The target, a bacterial haloacid dehalogenase: MSWDQTINQLKSEMDAKHAAREDALKAARSLIQTCSKCIKTIHRNNFAEAQNLLNQAYEQAAEARIQVNEHPEIEYAGYLQDAEKELVEAAGCLALAQNQPLPTYQDLNVNATSYLNGMGECASEMRRFVLDQMRAGNLPEAERLLYHMEEIYDDLTTFDYPDGLTGGLRRTCDALRAVIERTRADLTLTKIQHDLITELKNAKKA

The starting binder, a 114-residue nanobody: DVQLQESGGGLVQAGGSLRLSCAASGSISDFGQMGWWRQAPGKEREFVARIFSSGGTALADSVKGRFTISIDSAENTLALQMNRLKPEDTAVYYCFAFTEKLYWGQGTQVTVSS

Computed backbone of the complex, before any changes:
């Protein structure tokens, strides 16, 4: 085999790896976009469309995983992990908004790191739903969502492992804790004001 | 590779019932989720129902209260019970399974006459 034949064979091999990497990146970006749109759609209480978007995200996740499986030598983990994290967040948000059990990481076919961080971001996202329920006067639903935020936080903080292994879970938990503290304060104040208004109205009737 | 085969489609009068089945070549307990999509003539494919391996279900708003999705692990089948059928439910129904990738069945026709 000549030097020229060796060089051409290596170029052909590198071209295939480059194409696979570009396809995986495109699939991961599409997945992130679909999940972001899904989360926005959940906030608008359009759960039917959110479910359609989530199903599109499952298709895009399957495409991205095929590229990684076919080309395991590619350093892909960062692209796919970010995209899978968004998928977990979208799926978790849709389940919690509808008072359904959270999907497992096996249900979503994602790795542990993406699942843990995605659930942390899901819990942080619940603050917006809590505020929406408070504005609508639905305090029991606001309390339910806050309870789930706290439960997720408590469980995630039990993962005491190096950040390299957990994909930065400590930072995710720190952000979530700050969100929980603000949300708890808002809900507590709203409940106190609601109770005061009720007592004032009752006193006028007396 | 997972192969999916739907059965149970057919013609039914409005208000009637049908039960769709989907047989899988692989063990359903190993799947992350299974479900149904449908496509009416001239329309885009639409989600109908899905069930996670953990048991959590989701149904499209248009079928909530009328359709039920279930897994029979002993028979290794997915089922869709369709009650109080409407002409709008007329479509080809596709079974899907989500494992390491997305698998689809060939589809079964459901026709609801008025």
């Amino acid at each position: 085999m000549s030097w020229d034949q060796t060089i051409n064979q290596l170029k052909s091999e590198m071209d295939a790896k480059h194409a696979a990497r570009e396809d995986a990146l495109k699939a991961a970006r599409s997945l992130i976009q679909t999940c972001s749109k899904c989360i926005k759609t959940i906030h608008r209480n359009n759960f039917a469309e959110a479910q359609n978007l989530l199903n599109q995200a499952y298709e895009q996740a399957a495409e991205a995983r095929i590229q990684v499986n076919e080309h395991p030598e590619i350093e892909y983990a960062g692209y796919l992990q970010d995209a899978e994290k968004e998928l977990v967040e979208a799926a978790g948000c849709l389940a919690l908004a509808q008072n359904q059990p959270l999907p497992t990481y096996q249900d979503l076919n994602v790795n542990a790191t993406s699942y843990l961080n995605g659930m942390g971001e899901c819990a942080s996202e619940m603050r917006r739903f809590v505020l929406d329920q408070m504005r609508a006067g639905n305090l029991p639903e606001a309390e339910r969502l806050l309870y789930h935020m706290e439960e997720i936080y408590d469980d995630l903080t039990t993962f005491d492992y190096p950040d390299g292994l957990t994909g930065g879970l400590r930072r995710t938990c720190d952000a979530l804790r700050a969100v929980i503290e603000r949300t708890r304060a808002d809900l507590t104040l709203t409940k106190i004001q609601h109770d005061l208004i009720t007592e004032l109205k009752n006193a006028k009737k007396a | 590779d997972v192969q999916l085969q739907e059965s149970g489609g057919g013609l039914v009068q409005a208000g009637g019932s049908l039960r769709l089945s989907c047989a899988a070549s692989g063990s359903i307990s190993d799947f992350g989720q299974m479900g149904w999509w449908r496509q009416a003539p001239g329309k885009e494919r639409e989600f109908v129902a899905r069930i996670f391996s953990s048991g959590g279900t989701a149904l499209a708003d248009s079928v909530k209260g009328r359709f039920t999705i279930s897994i029979d692990s002993a028979e290794n089948t997915l089922a869709l019970q369709m009650n109080r059928l409407k002409p709008e439910d007329t479509a080809v129904y596709y079974c899907f399974a989500f494992t390491e990738k997305l698998y689809w069945g060939q589809g079964t026709q459901v026709t609801v006459s008025s």

The site spans a target helix carrying Gln51, Asn55, Tyr58, Glu59, Arg65 and Ile66, plus a neighbouring stretch from Pro103 to Asn109. The nanobody meets it with all three CDR loops and part of its framework. Residues are numbered sequentially along each chain, not by an antibody scheme. Every structure and binding effect here is computed, not measured.

## Round 1: F52L

Phe52, in the binder's CDR2, rests against target Pro103, Asp107 and Leu108. Changing it to leucine is predicted to impair binding severely. No reliable pose emerges, perhaps because leucine cannot cover the patch as the flat ring does.

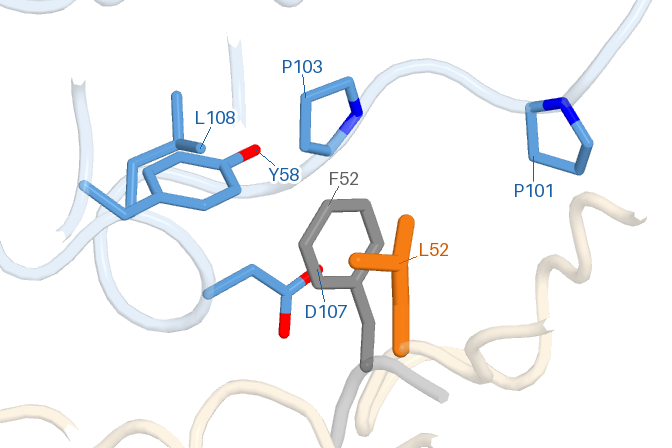
F52L, with the old side chain in gray, the new one in orange, and target residues including Pro103, Asp107 and Leu108 in blue. Here and below, any dashes link polar atoms that lie close in one sampled model; the text goes by what most predictions agree on, which may be fewer bonds.

## Round 2: S54K

Lysine replaces CDR2's Ser54, which hydrogen-bonds to target Asp107 through both backbone and side chain. Computed binding drops sharply, and the nanobody's placement becomes uncertain. A positive charge can suit an aspartate, but the short hydroxyl probably fits a geometry that long lysine cannot.

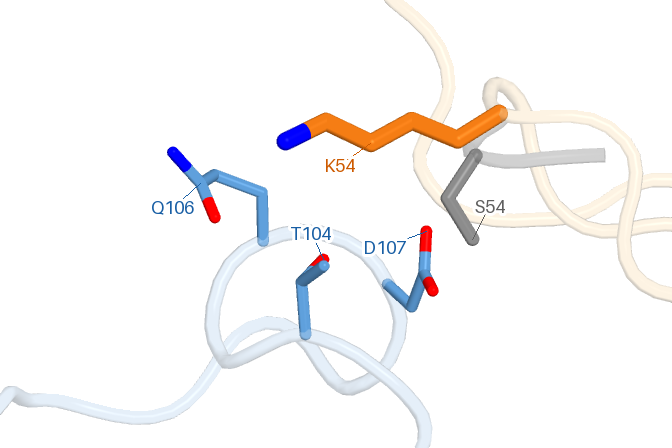
S54K, overlaid on the earlier pose, beside target Thr104, Gln106 and Asp107.

## Round 3: S53I

Next door, Ser53 also hydrogen-bonds to target Asp107 with its backbone and hydroxyl. Isoleucine here comes out ahead in the prediction, making this variant the current lead. The backbone bond survives, and the branched side chain now lies against Asp107. The added packing seems to outweigh the lost hydroxyl.

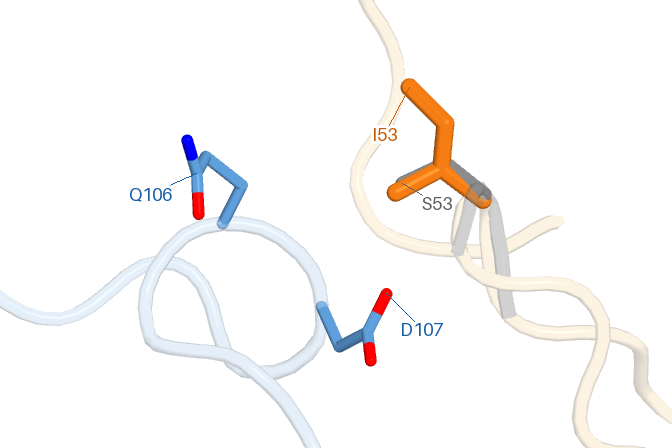
S53I beside target Gln106 and Asp107.

## Round 4: R50I

Arg50 in CDR2 only grazes target Gln51. Replacing it with isoleucine is expected to hurt badly, and the complex has no dependable model. So faint a contact does not explain the loss.

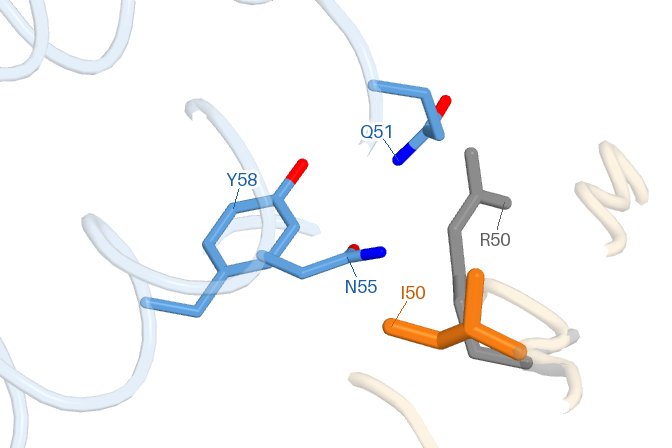
R50I, overlaid on the earlier pose, near target Gln51, Asn55 and Tyr58.

## Round 5: F52R

This mutation puts arginine where the binder's Phe52 meets target Pro103, Asp107 and Leu108. The variant falls far behind the current lead in the prediction, with no convincing pose. Arginine could in principle pair with Asp107, but the proline and leucine likely prefer a nonpolar ring.

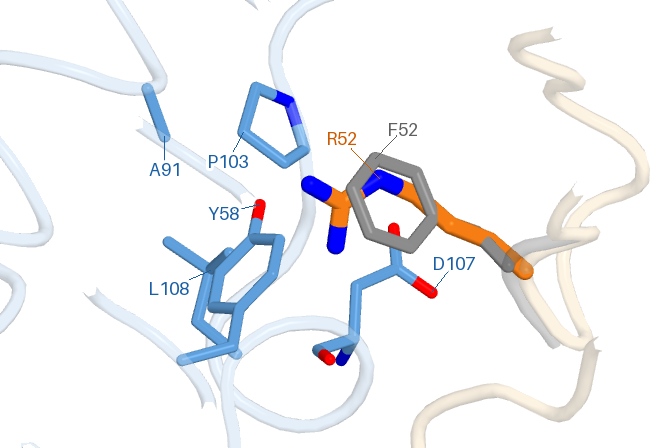
F52R, overlaid on the earlier pose, near target Pro103, Asp107 and Leu108.

## Round 6: R50N

The binder's Arg50, at the fringe of target Gln51, becomes the shorter, neutral asparagine. Computed binding goes down steeply. The binding mode is left unresolved, and polarity alone appears to be no substitute for arginine.

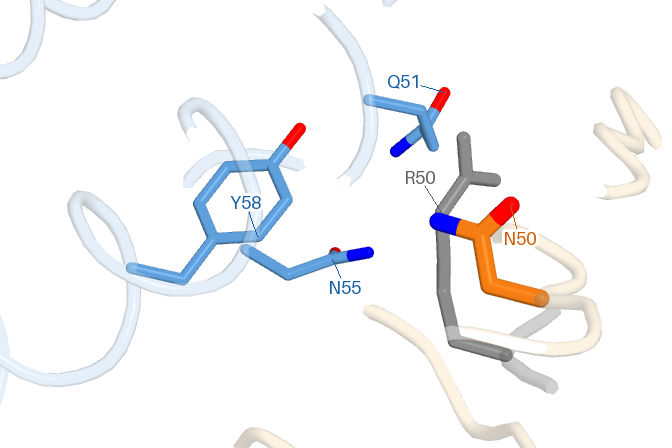
R50N near target Gln51, Asn55 and Tyr58.

## Round 7: Q33G and F98I

Gln33 in CDR1, which leans on target Tyr58, becomes glycine, while Phe98 in CDR3, which sits against target Asn109, becomes isoleucine. Together they are predicted to impair binding greatly, and no trustworthy pose remains. Both remove side-chain bulk and may leave gaps, though their effects cannot be separated.

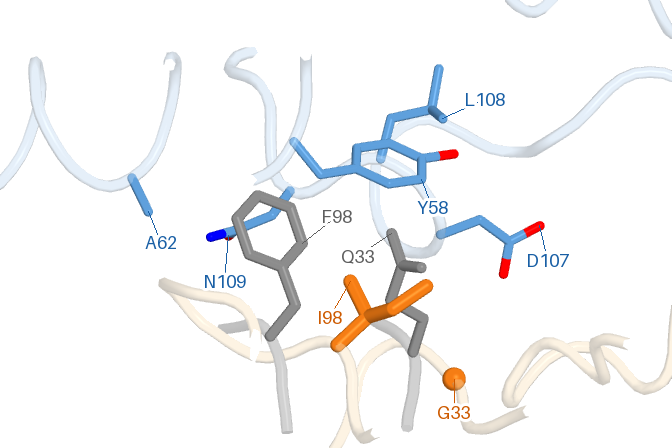
Q33G and F98I near target Tyr58, Leu108 and Asn109.

## Round 8: R50K

Lysine takes over from the binder's Arg50, keeping a positive charge beside its light contact with target Gln51. The swap is expected to hurt a great deal. The nanobody cannot be placed with confidence, suggesting that arginine offers more than charge, possibly its reach or its flat guanidinium group.

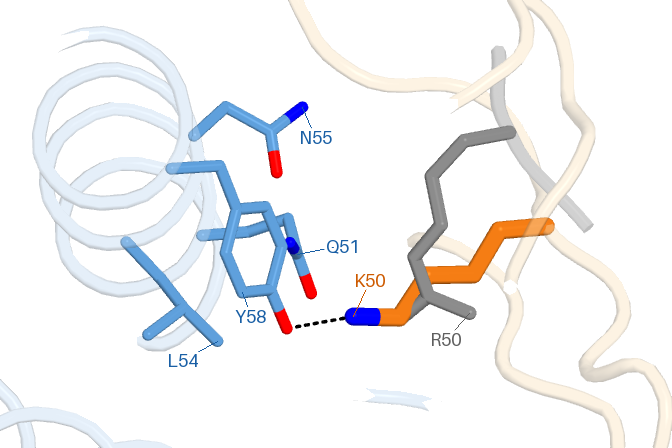
R50K near target Gln51, Leu54, Asn55 and Tyr58.

## Round 9: F98Y and K101R

In CDR3, Phe98 becomes tyrosine and Lys101 becomes arginine. In the current lead, the former touches target Asn109 and the latter has no consistent partner. The pair is predicted to improve binding, and both mutations are carried forward with S53I.

Tyr98 nestles against target Tyr58, Leu108 and Asn109, and hydrogen-bonds to Arg65 and the backbone of Leu108. Arg101 lies on target Ile66, and the binder's Ile53 picks up a contact with target Gln106. Keeping the ring while adding a hydroxyl plausibly suits this partly polar surface, but neither mutation can be credited alone.

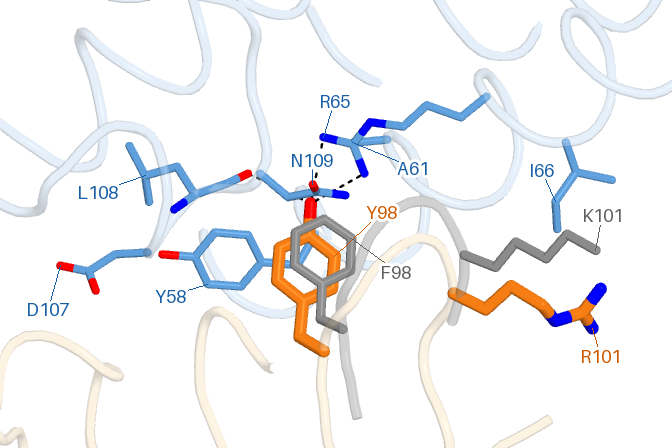
F98Y and K101R among target Tyr58, Arg65, Ile66, Leu108 and Asn109.

## Round 10: R50E

Glutamate reverses the charge of the binder's Arg50, which still just brushes target Gln51. In the prediction it comes out far behind, without a settled pose. Since lysine also fares poorly, charge reversal is unlikely to be the whole story.

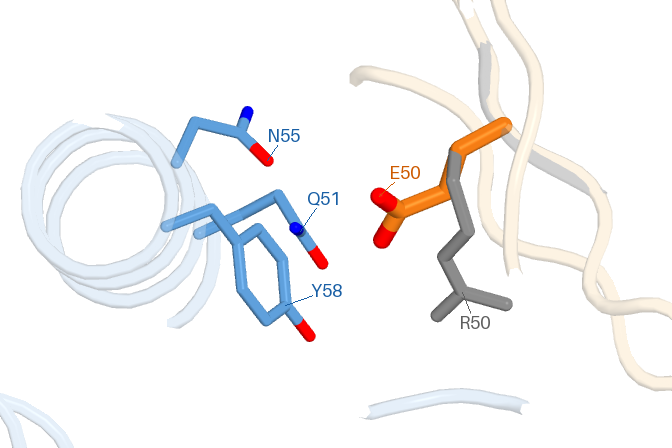
R50E, overlaid on the earlier pose, near target Gln51, Asn55 and Tyr58.

## Round 11: R50I and E100Y

Isoleucine at binder position 50 is now paired with tyrosine in place of CDR3's Glu100. Both old residues touch the target only lightly: Arg50 at Gln51, and Glu100 at Ala62, Arg65 and Asn109. Computed binding plunges, and the docking is unreliable. R50I alone was costly earlier and could account for this, so we learn little about Tyr100.

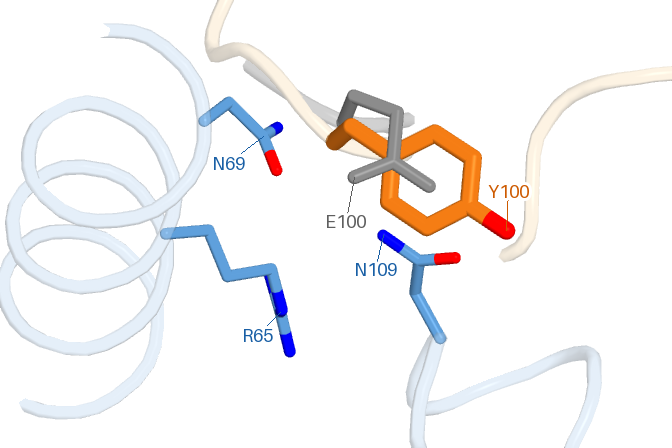
E100Y, overlaid on the earlier pose, near target Arg65, Asn69 and Asn109.

## Round 12: F52L

Leucine is tried again, now alongside Ile53, Tyr98 and Arg101, where the binder's Phe52 still covers target Pro103, Asp107 and Leu108. It is once more expected to hurt severely and yields no clear pose. Gains elsewhere apparently cannot make up for the ring.

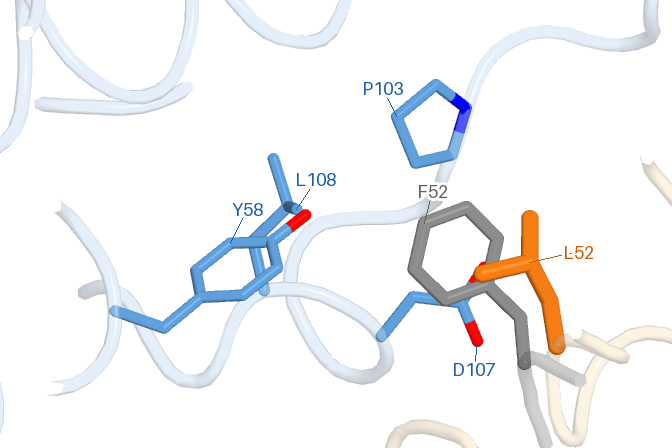
F52L near target Tyr58, Pro103, Asp107 and Leu108.

## Round 13: T99G

Thr99 in CDR3 hydrogen-bonds to target Asn109 through its backbone. With glycine in its place, computed binding goes up, and the mutation joins the current lead. The same bond persists, so the contacts offer no explanation. Glycine may let the loop adopt a less strained shape.

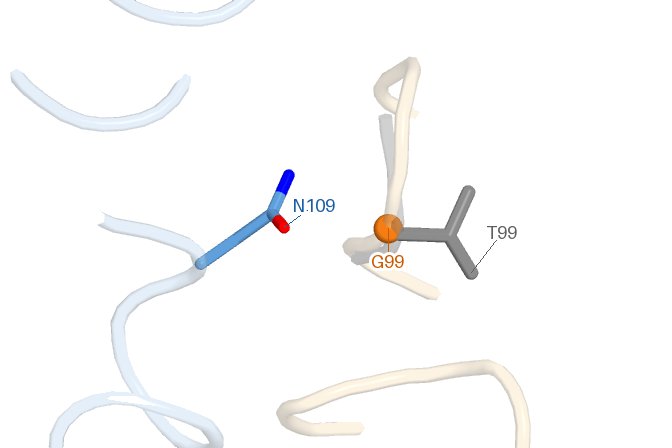
T99G beside target Asn109.

## Round 14: M34L

Met34 in CDR1 makes no lasting contact with the target. Switching it to leucine is expected to help, and the change is kept. Leu34 has no regular target partner either, so the effect is presumably indirect, perhaps through packing beneath the loops.

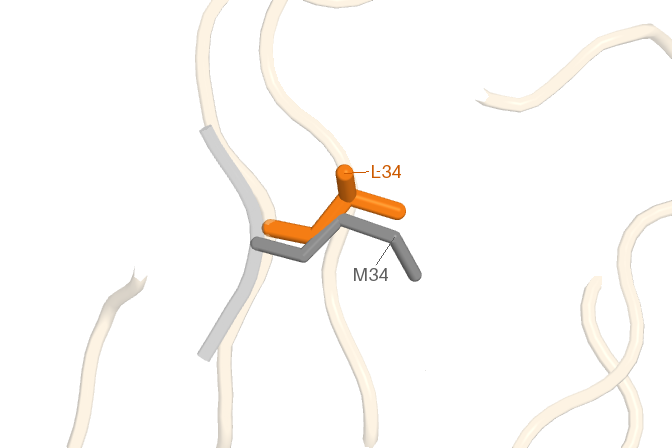
M34L, with no target residue close enough to be drawn.

## Round 15: A58R

Arginine replaces the binder's small Ala58, a CDR2 residue that skims target Gln51. This is predicted to impair binding heavily, so the current lead stands. Arg58 presses against Gln51 and hydrogen-bonds to both it and the backbone of the target's Phe47. These new contacts do not explain the loss, though accommodating a bulky, charged group may cost more than they return.

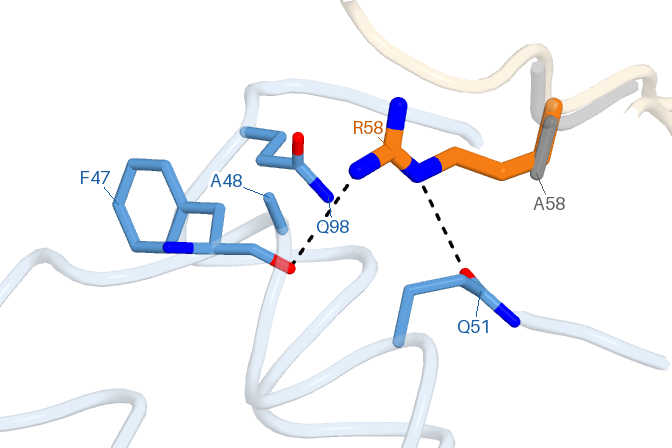
A58R near target Phe47, Ala48, Gln51 and Gln98.

## The resulting design

The best design overall: DVQLQESGGGLVQAGGSLRLSCAASGSISDFGQLGWWRQAPGKEREFVARIFISGGTALADSVKGRFTISIDSAENTLALQMNRLKPEDTAVYYCFAYGERLYWGQGTQVTVSS

It carries M34L, S53I, F98Y, T99G and K101R, and comes out far ahead of the start in the prediction, with a confidently modelled interface.

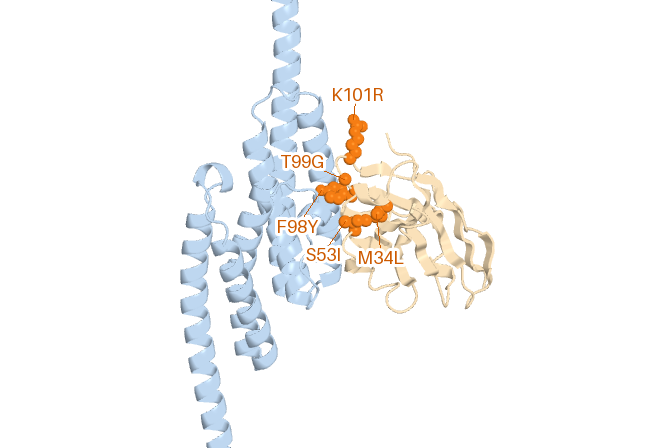
The whole final complex, with the target in pale blue, the binder in pale orange and the mutated side chains as orange spheres.

## What this target wants

Around target Asp107, the predictions favor a CDR2 with phenylalanine at 52, which also covers Pro103 and Leu108, isoleucine at 53 with its backbone hydrogen bond intact, and a small, hydrogen-bonding serine at 54.

In CDR3, they favor Tyr98 bridging target Tyr58, Leu108 and Asn109, together with Arg101 on target Ile66, and glycine at 99 bonding to Asn109 through its backbone. In the final model, Tyr98 keeps its bond to the Leu108 backbone but not the one to target Arg65. The binder's Glu100 rests against that arginine and hydrogen-bonds to target Asn69.

Along the target helix, binder Gln33 meets Tyr58, framework aromatics Trp37 and Phe47 cover Asn55, and Glu59 receives both a salt bridge from binder Arg45 and packing from binder Leu102. None of these binder residues is mutated alone, so their individual importance is untested.

The predictions also favor leucine at binder position 34 and keeping Arg50, although neither makes much contact. They argue against leucine or arginine at 52, lysine at 54, arginine at 58, and shrinking 33 and 98 together.